The starting design is a nanobody against an SseB family protein from Phascolarctobacterium succinatutens. Its CDR1 lies along a target strand, CDR2 reaches the end of a helix and the following loop, and CDR3 settles between helix and strands. All structures and binding effects here are computed estimates that experiments would have to confirm.

Target: MLHPSTDIIMNAQQFFAADQSEANLVKLLHAVSVMLQEGAEVLIPTAADAPEGQLLLQTQTTESGLEYMTAYSSKEAYEQGEPCNVISRPLVNYFEAILQMDGIAGIIFNPA

Starting nanobody: EVQLVESGGGLVQAGGSLRLSCVASGITVLGFVVAWYRQPPGNERDWVATIGRGRTNYADSVKGRFTVSRDNAKNTLYLQMNSLEPEDTATYYCWDIFNDIWGQGTLVTVSS

The predicted pose of the binder on its target:
């Protein structure tokens, strides 16, 4: 079910899911770029089994063995996902940290 | 609620060594990414080194002379500075990239 949203990532993902063209991929990449430039925050899932005094960020591993970090692009996106604890941080800070992590292939926005 | 405190700065002669510490308090992200920056008197902050998960990077001006390391049990990062030169004179800061938190800085003065 589609509905309009102020979440530019969710909107771009809906277009790309309906039509996986290069143009719709560029729209998704543009939406990410806008979030980075505006200092937009994302909701980052945390794992319940973290060591005392620490947060452990959730990852997803694909069937090919690639490990990805995850994020929800908005509260609306988070509310549509599986229940989990989250923290909020600027996407740019999350990207910069991920670039320093061996074994992480990227970010999955709005994981199912 | 995360706080970073740098220490170990001081006056040292050119060619000497100094070890800086960055102690984190509060809830940290497991395997968190921290960068060392320095601000020479009257100048902007310059990147020095970054320690992440399985990865370390250094500015060209410090490669081979500076080493970053981590003691997770103490939530402490170290910057070992060897073969110090007068141009290394600066206030040194640690930055928790993910949390976007800076320490207060520690002054290093290298005399010729």
């Amino acid at each position: 079910m589609l509905h309009p949203s102020t979440d530019i990532i969710m909107n771009a993902q809906q277009f790309f899911a309906a039509d996986q063209s290069e143009a719709n991929l560029v729209k998704l990449l543009h939406a990410v770029s806008v979030m980075l430039q505006e200092g937009a925050e994302v909701l980052i899932p945390t794992a319940a089994d973290a060591p005392e005094g620490q947060l452990l960020l959730q990852t997803q591993t694909t069937e090919s063995g690639l490990e990805y970090m995850t994020a929800y692009s908005s509260k609306e996106a988070y509310e549509q996902g599986e229940p989990c604890n989250v923290i909020s941080r600027p996407l740019v800070n999350y990207f910069e940290a991920i670039l320093q992590m061996d074994g992480i292939a990227g970010i999955i926005f709005n994981p199912a | 609620e995360v706080q970073l405190v740098e220490s170990g700065g001081g006056l040292v002669q050119a060619g000497g060594s100094l070890r800086l510490s960055c102690v984190a308090s509060g809830i940290t992200v497991l395997g968190f990414v921290v960068a060392w920056y320095r601000q020479p008197p009257g100048n902007e902050r310059d990147w020095v080194a970054t320690i992440g998960r399985g990865r370390t990077n250094y500015a060209d001006s410090v490669k081979g002379r500076f080493t970053v390391s981590r003691d997770n049990a103490k939530n402490t990062l170290y910057l070992q500075m060897n073969s110090l030169e007068p141009e290394d004179t600066a206030t040194y800061y640690c930055w928790d990239i993910f949390n976007d938190i800076w320490g207060q800085g520690t002054l290093v003065t290298v005399s010729s």

Numbering is sequential along each chain, with no antibody scheme. Residues belong to the binder unless marked as the target's. Each trial alters the best design so far, the incumbent, and is compared with it. Changes carry forward only when the incumbent is replaced.

What does G52D+N57T+F98Y do to the starting design? Predicted binding is reduced, and the variant has no reliable pose. In the incumbent, G52 grazes target Q100, N57 hydrogen-bonds to it, and F98 nestles among target I44, L57, I87, R89 and Y94. A hydroxyl may suit that largely nonpolar pocket poorly, though the trial cannot separate the changes.

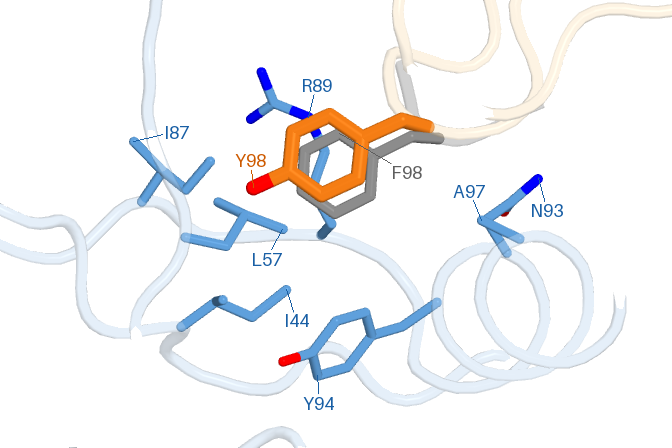
F98Y is overlaid on the earlier pose, with the old side chain gray, the new one orange, and target residues including I44, L57 and Y94 blue. Throughout, dashed lines are the polar contacts of just the one model drawn; the discussion ignores those that don't recur across predictions.

How does L30R fare? The modelled interface deteriorates, leaving the placement uncertain. L30 rests against target P51 and Q54 and pairs its backbone with target L55. A long, charged arginine plausibly disturbs this close fit along the strand.

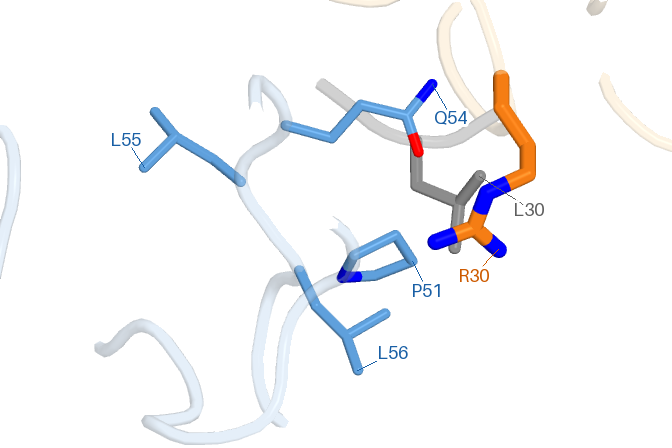
L30R is overlaid on the earlier pose beside target P51, Q54, L55 and L56.

What follows from I27V+T28S+I97S? Predicted binding is reduced, with no dependable pose. I27 contacts target Q54 and L55, T28 makes backbone hydrogen bonds nearby, and I97 covers target E96 and A97. Every replacement is smaller, so packing may weaken at both strand and helix.

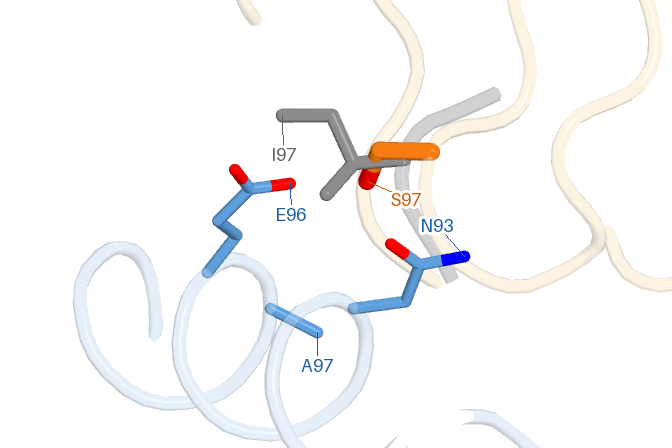
I97S is shown with target N93, E96 and A97.

And G26S+V29L+R55F? The modelled interface deteriorates, and no clear arrangement emerges. G26 only brushes the target, while V29 meets target L55 and L57. R55 forms a salt bridge with target D102, which phenylalanine cannot reproduce, so lost charge pairing is one possible cause.

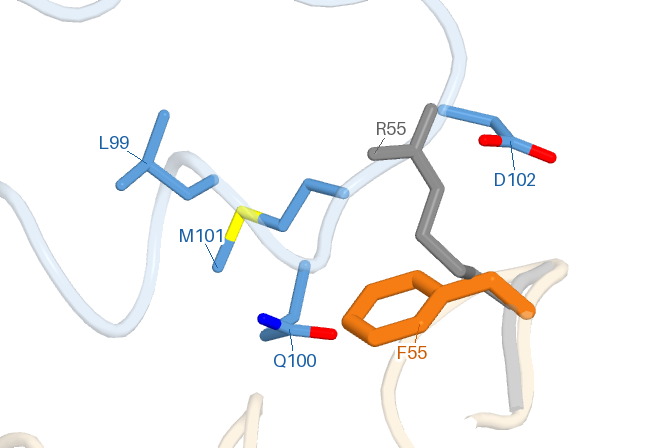
R55F is overlaid on the earlier pose near target L99, Q100, M101 and D102.

What happens with V29L+T50N+R53I? Predicted binding is reduced, and the variant cannot be placed with confidence. Isoleucine cannot keep the salt bridge from R53 to target E67. However, the changes also affect V29 on the strand and T50 against target Q100, leaving the cause unresolved.

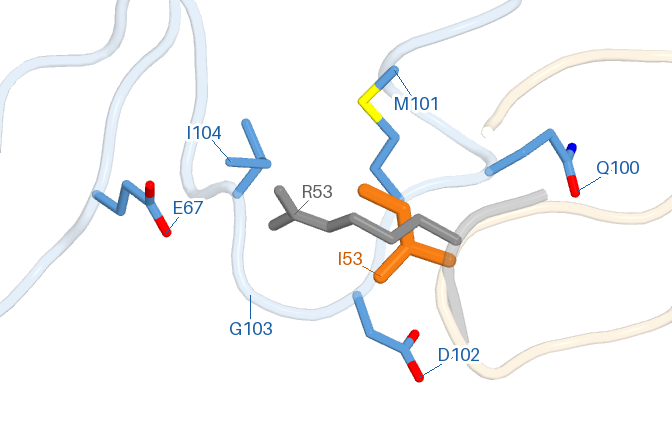
R53I is overlaid on the earlier pose near target E67, M101, D102 and I104.

Where does R53L+F98L+D100N lead? Predicted binding is greatly improved, and this variant becomes the incumbent. The pose shifts. Where R53 bonded to target E67, Q100 and D102, L53 lies on a hydrophobic patch of target L57, M69 and M101, and R55 now pairs with target E67. L98 fills less of the phenylalanine's pocket, contacting target R89, N93 and Y94, while N100 stays peripheral.

Some CDR1 contacts vanish, but F32 gains target L55 and I87, and Y37 hydrogen-bonds to target Q100. The benefit may come from this reseating as a whole.

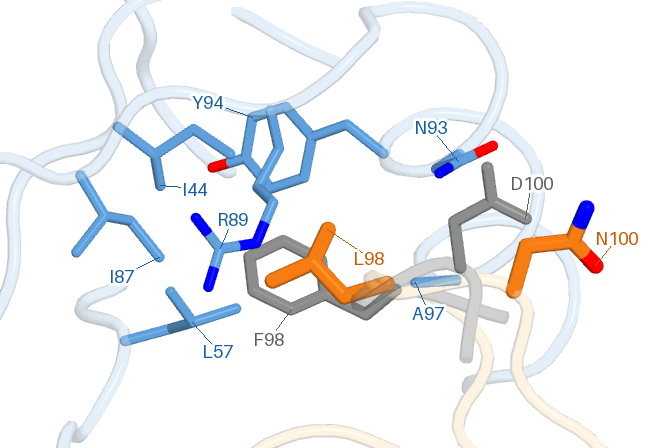
F98L and D100N are shown with target residues including R89, N93 and Y94.

How does L53I+I97R+N99V compare with this incumbent? The modelled interface deteriorates sharply, with no trustworthy pose. Valine cannot make the side-chain hydrogen bonds available to N99, which bonds to target R89. Arginine brings bulk and charge where I97 meets the helix, and isoleucine reshapes the L53 contact. Any of these could contribute.

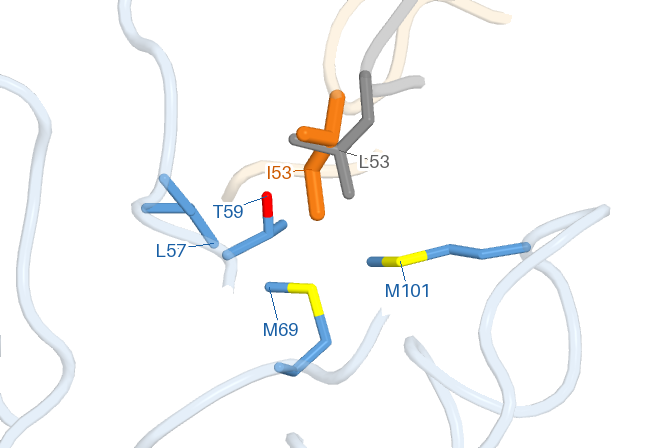
L53I is shown with target L57, T59, M69 and M101.

What comes of V33F+R55T+I97H? Predicted binding is strongly reduced, and the placement is unresolved. V33 and I97 both touch target A97, where rings may crowd the helix. Threonine also lacks the reach and charge that let R55 pair with target E67.

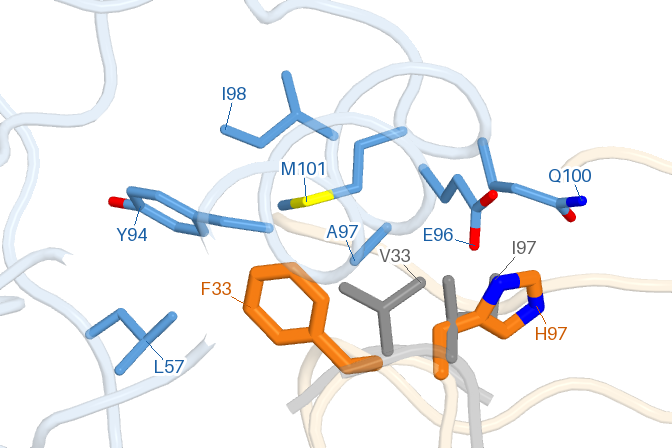
V33F and I97H are shown with target residues including E96, A97 and M101.

What does I97F do alone? The modelled interface deteriorates markedly. Isoleucine spans target E96, A97 and Q100, whereas phenylalanine keeps only the alanine. Y37 loses its bond to target Q100, W95 leaves target E96, and L53 leaves target L57. The ring seems to unsettle its surroundings despite being hydrophobic.

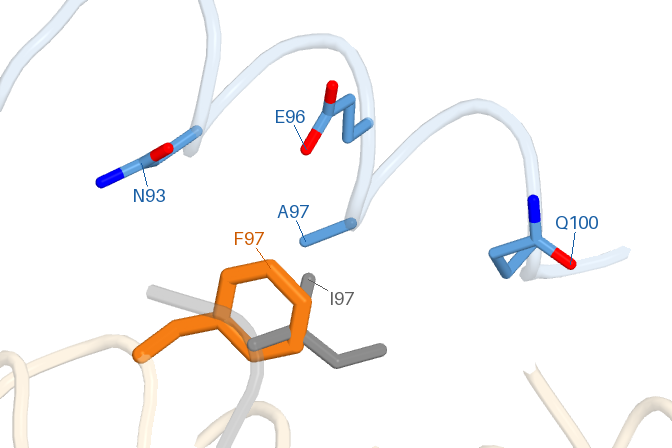
I97F is shown against target N93, E96, A97 and Q100.

What is the effect of T28D+L53S+L98F? Predicted binding is reduced. F98 regains the pocket around target I44 and I87, and S53 bonds to the backbone of target L57. Yet serine gives up target M69 and M101, and D28 loses the threonine's contact with target Q54. Those losses may outweigh the fuller pocket.

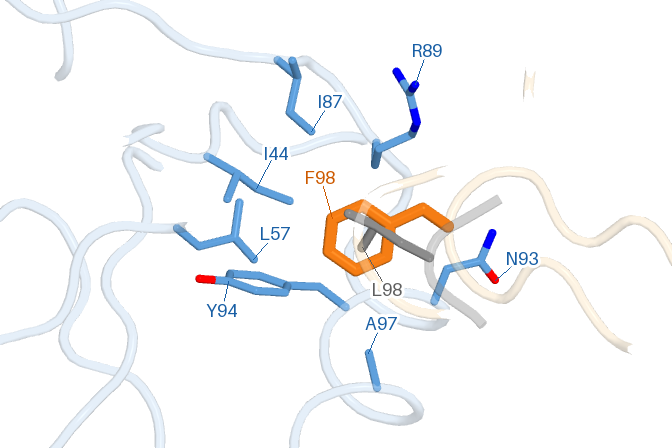
L98F is shown among target residues including I44, L57, I87 and Y94.

How does A35E+N57L+I97V turn out? Predicted binding is greatly reduced, without a credible pose. A35 and N57 only skim target Q100. Glutamate may put charge into a tight space, while valine shortens the side chain lying on the helix, but neither effect is isolated.

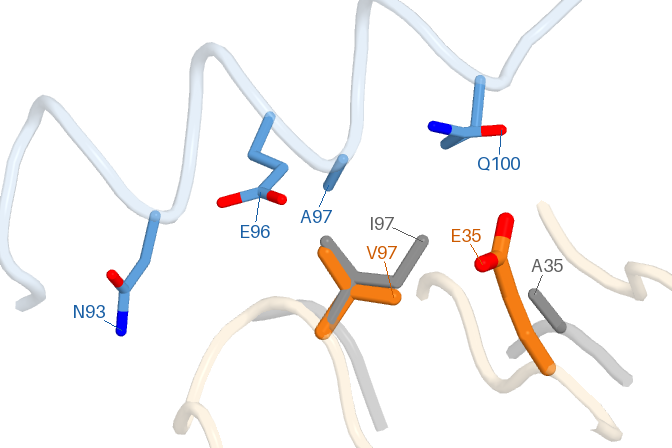
I97V and A35E are shown with target N93, E96, A97 and Q100.

What about R55N+I97L+L98W? The modelled interface deteriorates severely, and no pose is convincing. Asparagine removes the charge facing target E67, leucine alters the branching against target A97, and tryptophan may be too large for the space beside target R89 and Y94.

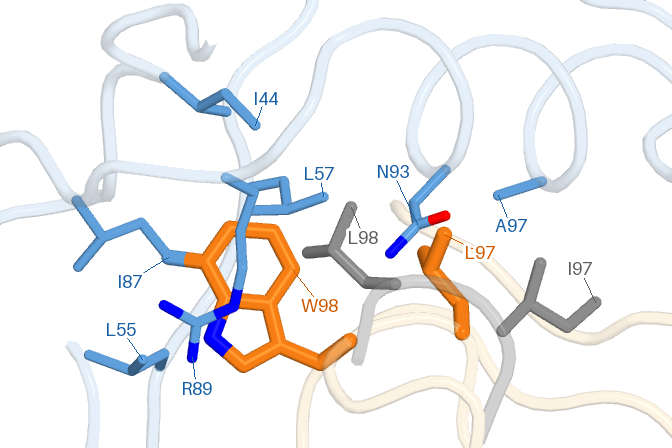
L98W and I97L are shown with target residues including L57, R89 and A97.

What happens with F32D by itself? Predicted binding is improved, making this the incumbent. F32 lay against target L55, L56, L57 and I87. D32 still touches target L56 and L57 and adds a hydrogen bond to the latter's backbone. Although the nearby side chains are hydrophobic, a strand's exposed backbone offers polar partners, which probably explains why aspartate suits it. Elsewhere, T50 and R55 gain contact with target M101.

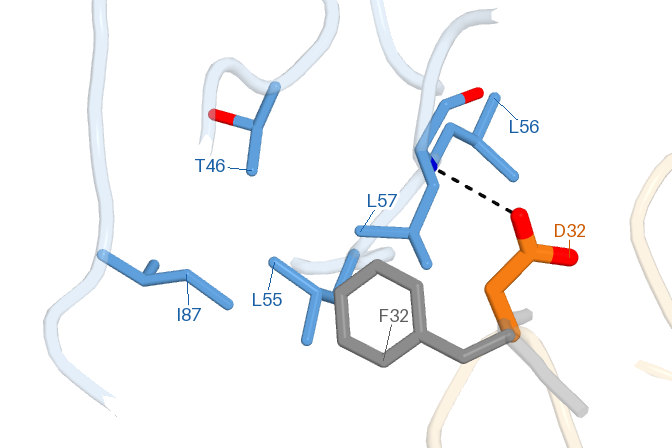
F32D is shown beside target T46, L55, L56, L57 and I87.

How does the design respond to I97Y? Predicted binding is sharply reduced. Tyrosine retains target E96 and A97 and reaches target Q100, but the backbone bond to target N93 goes. Y37 and T50 lose their hydrogen bonds to target Q100, and W95 leaves target E96. As with phenylalanine, a ring here appears to displace its neighbours.

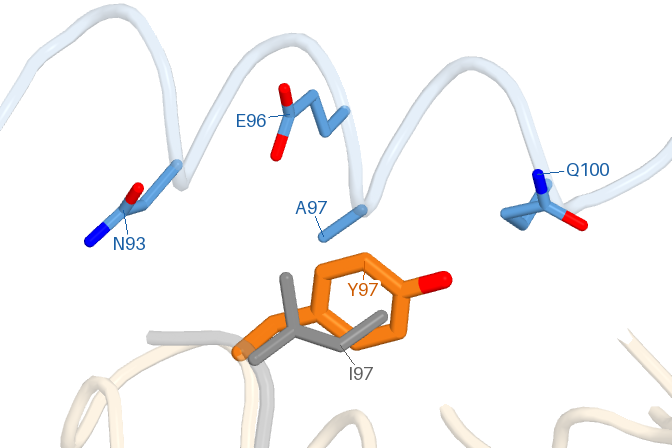
I97Y is shown against target N93, E96, A97 and Q100.

What does N57Q bring? Predicted binding is essentially unchanged, so the incumbent stays. The longer amide keeps the bond to the backbone of target Q100, adds one to target D102, and touches target M101. Meanwhile, T50 loses packing against target Q100 and M101, so gains and losses may cancel.

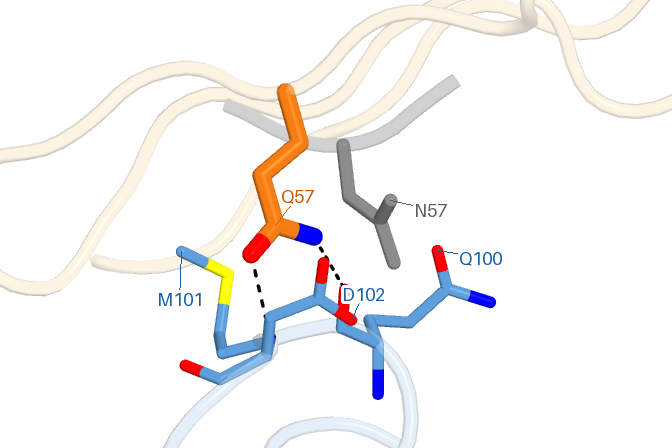
N57Q is shown with target Q100, M101 and D102.

How does T50H+W95H+N99Y fare? The modelled interface deteriorates greatly. H50 stays against target Q100 and M101, but H95 loses the tryptophan's hold on target E96. Y99 leans on target L55 and R89 without the asparagine's hydrogen bond. These CDR3 losses are plausible causes, though this trial cannot apportion them.

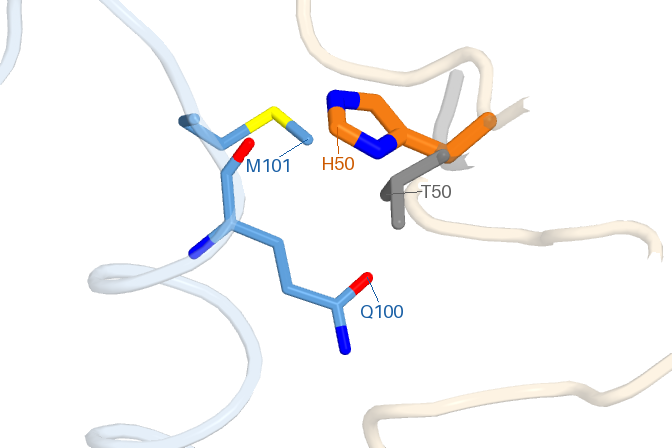
T50H is shown beside target Q100 and M101.

What results from G31L+V33G+L53A? The modelled interface improves, and the variant takes over as incumbent. L31 only grazes the strand, G33 gives up the valine's packing on target A97 and M101, and A53 keeps just target M69 from the leucine's broad patch. The backbone bond to target N93 passes from I97 to L98. These contacts do not explain the gain.

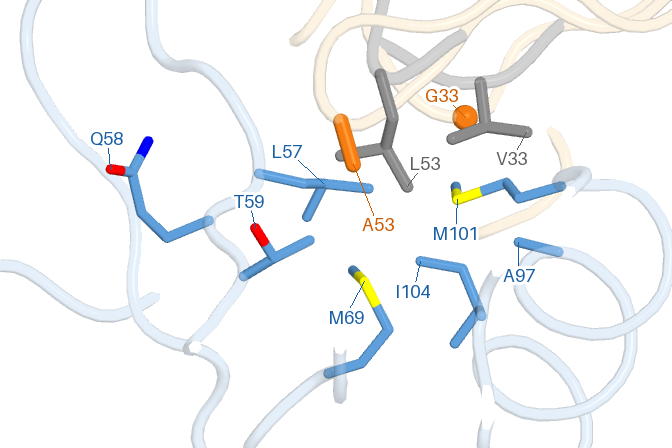
L53A and V33G are shown with target residues including L57, M69, A97 and M101.

And T28D+V29I+N100L? Predicted binding is much reduced. D28 touches target L55 where threonine had no stable partner, I29 trades a backbone bond to target Q54 for bonds to target G53 and L55, and L100 contacts target N93 more fully. Contacts grow, so they offer no clear reason for the loss.

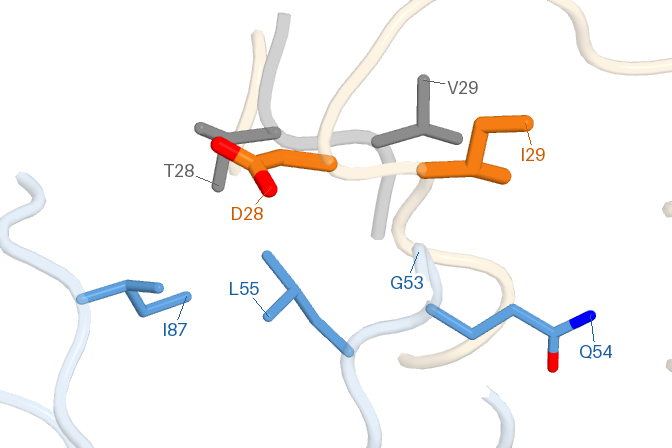
V29I and T28D are shown with target G53, Q54, L55 and I87.

What does A35L+T50F+N57K do? The modelled interface deteriorates. L35 remains marginal, while F50 and K57 rest against target Q100 without their predecessors' hydrogen bonds. Y37 and W47 lose their bonds to it too, suggesting that packing is a poor substitute for polar partners around this glutamine.

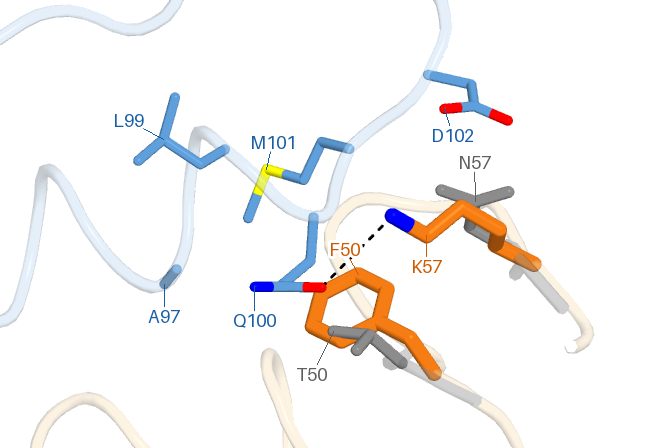
N57K and T50F are shown with target residues including Q100, M101 and D102.

The best design overall carries G31L+F32D+V33G+R53A+F98L+D100N relative to the start. Its predicted binding is greatly improved, and its interface is modelled with confidence.

Final nanobody: EVQLVESGGGLVQAGGSLRLSCVASGITVLLDGVAWYRQPPGNERDWVATIGAGRTNYADSVKGRFTVSRDNAKNTLYLQMNSLEPEDTATYYCWDILNNIWGQGTLVTVSS

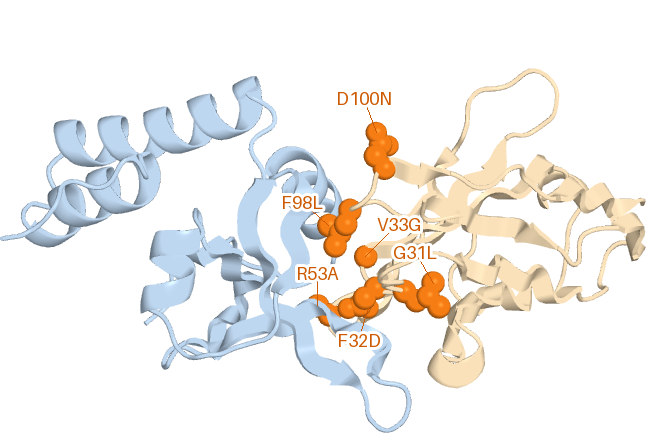
The whole final complex is shown with the target pale blue, the binder pale orange, and side chains that differ from the start as orange spheres.

The predictions favor a binder that combines compact hydrophobic packing with well-placed polar groups. At the helix, they favor I97 against target E96 and A97, supported by W95. Beside them, L98 meets target L57, R89 and Y94, and the amide of N99 suits target R89. Along the strand, L30 supplies nonpolar contact and D32 bonds to the backbone of target L57. F32D is the only improvement traced to a single change.

Around target Q100, the favored design offers hydrogen-bonding partners at Y37, W47, T50 and N57, with glutamine about equally acceptable at position 57. It keeps the long, positive R55 for target E67. Small residues at positions 33 and 53 are favored together with L31, although their separate contributions are unknown, as is that of L98.

The clearest thing to avoid is an aromatic ring at position 97, since phenylalanine and tyrosine each greatly reduce predicted binding. Other replacements there also fare poorly, but appear only in combination. With the same caveat, the predictions disfavor removing the charge of R55, replacing N99 with a hydrophobic or aromatic residue, or trading the hydrogen bonds around target Q100 for bulk.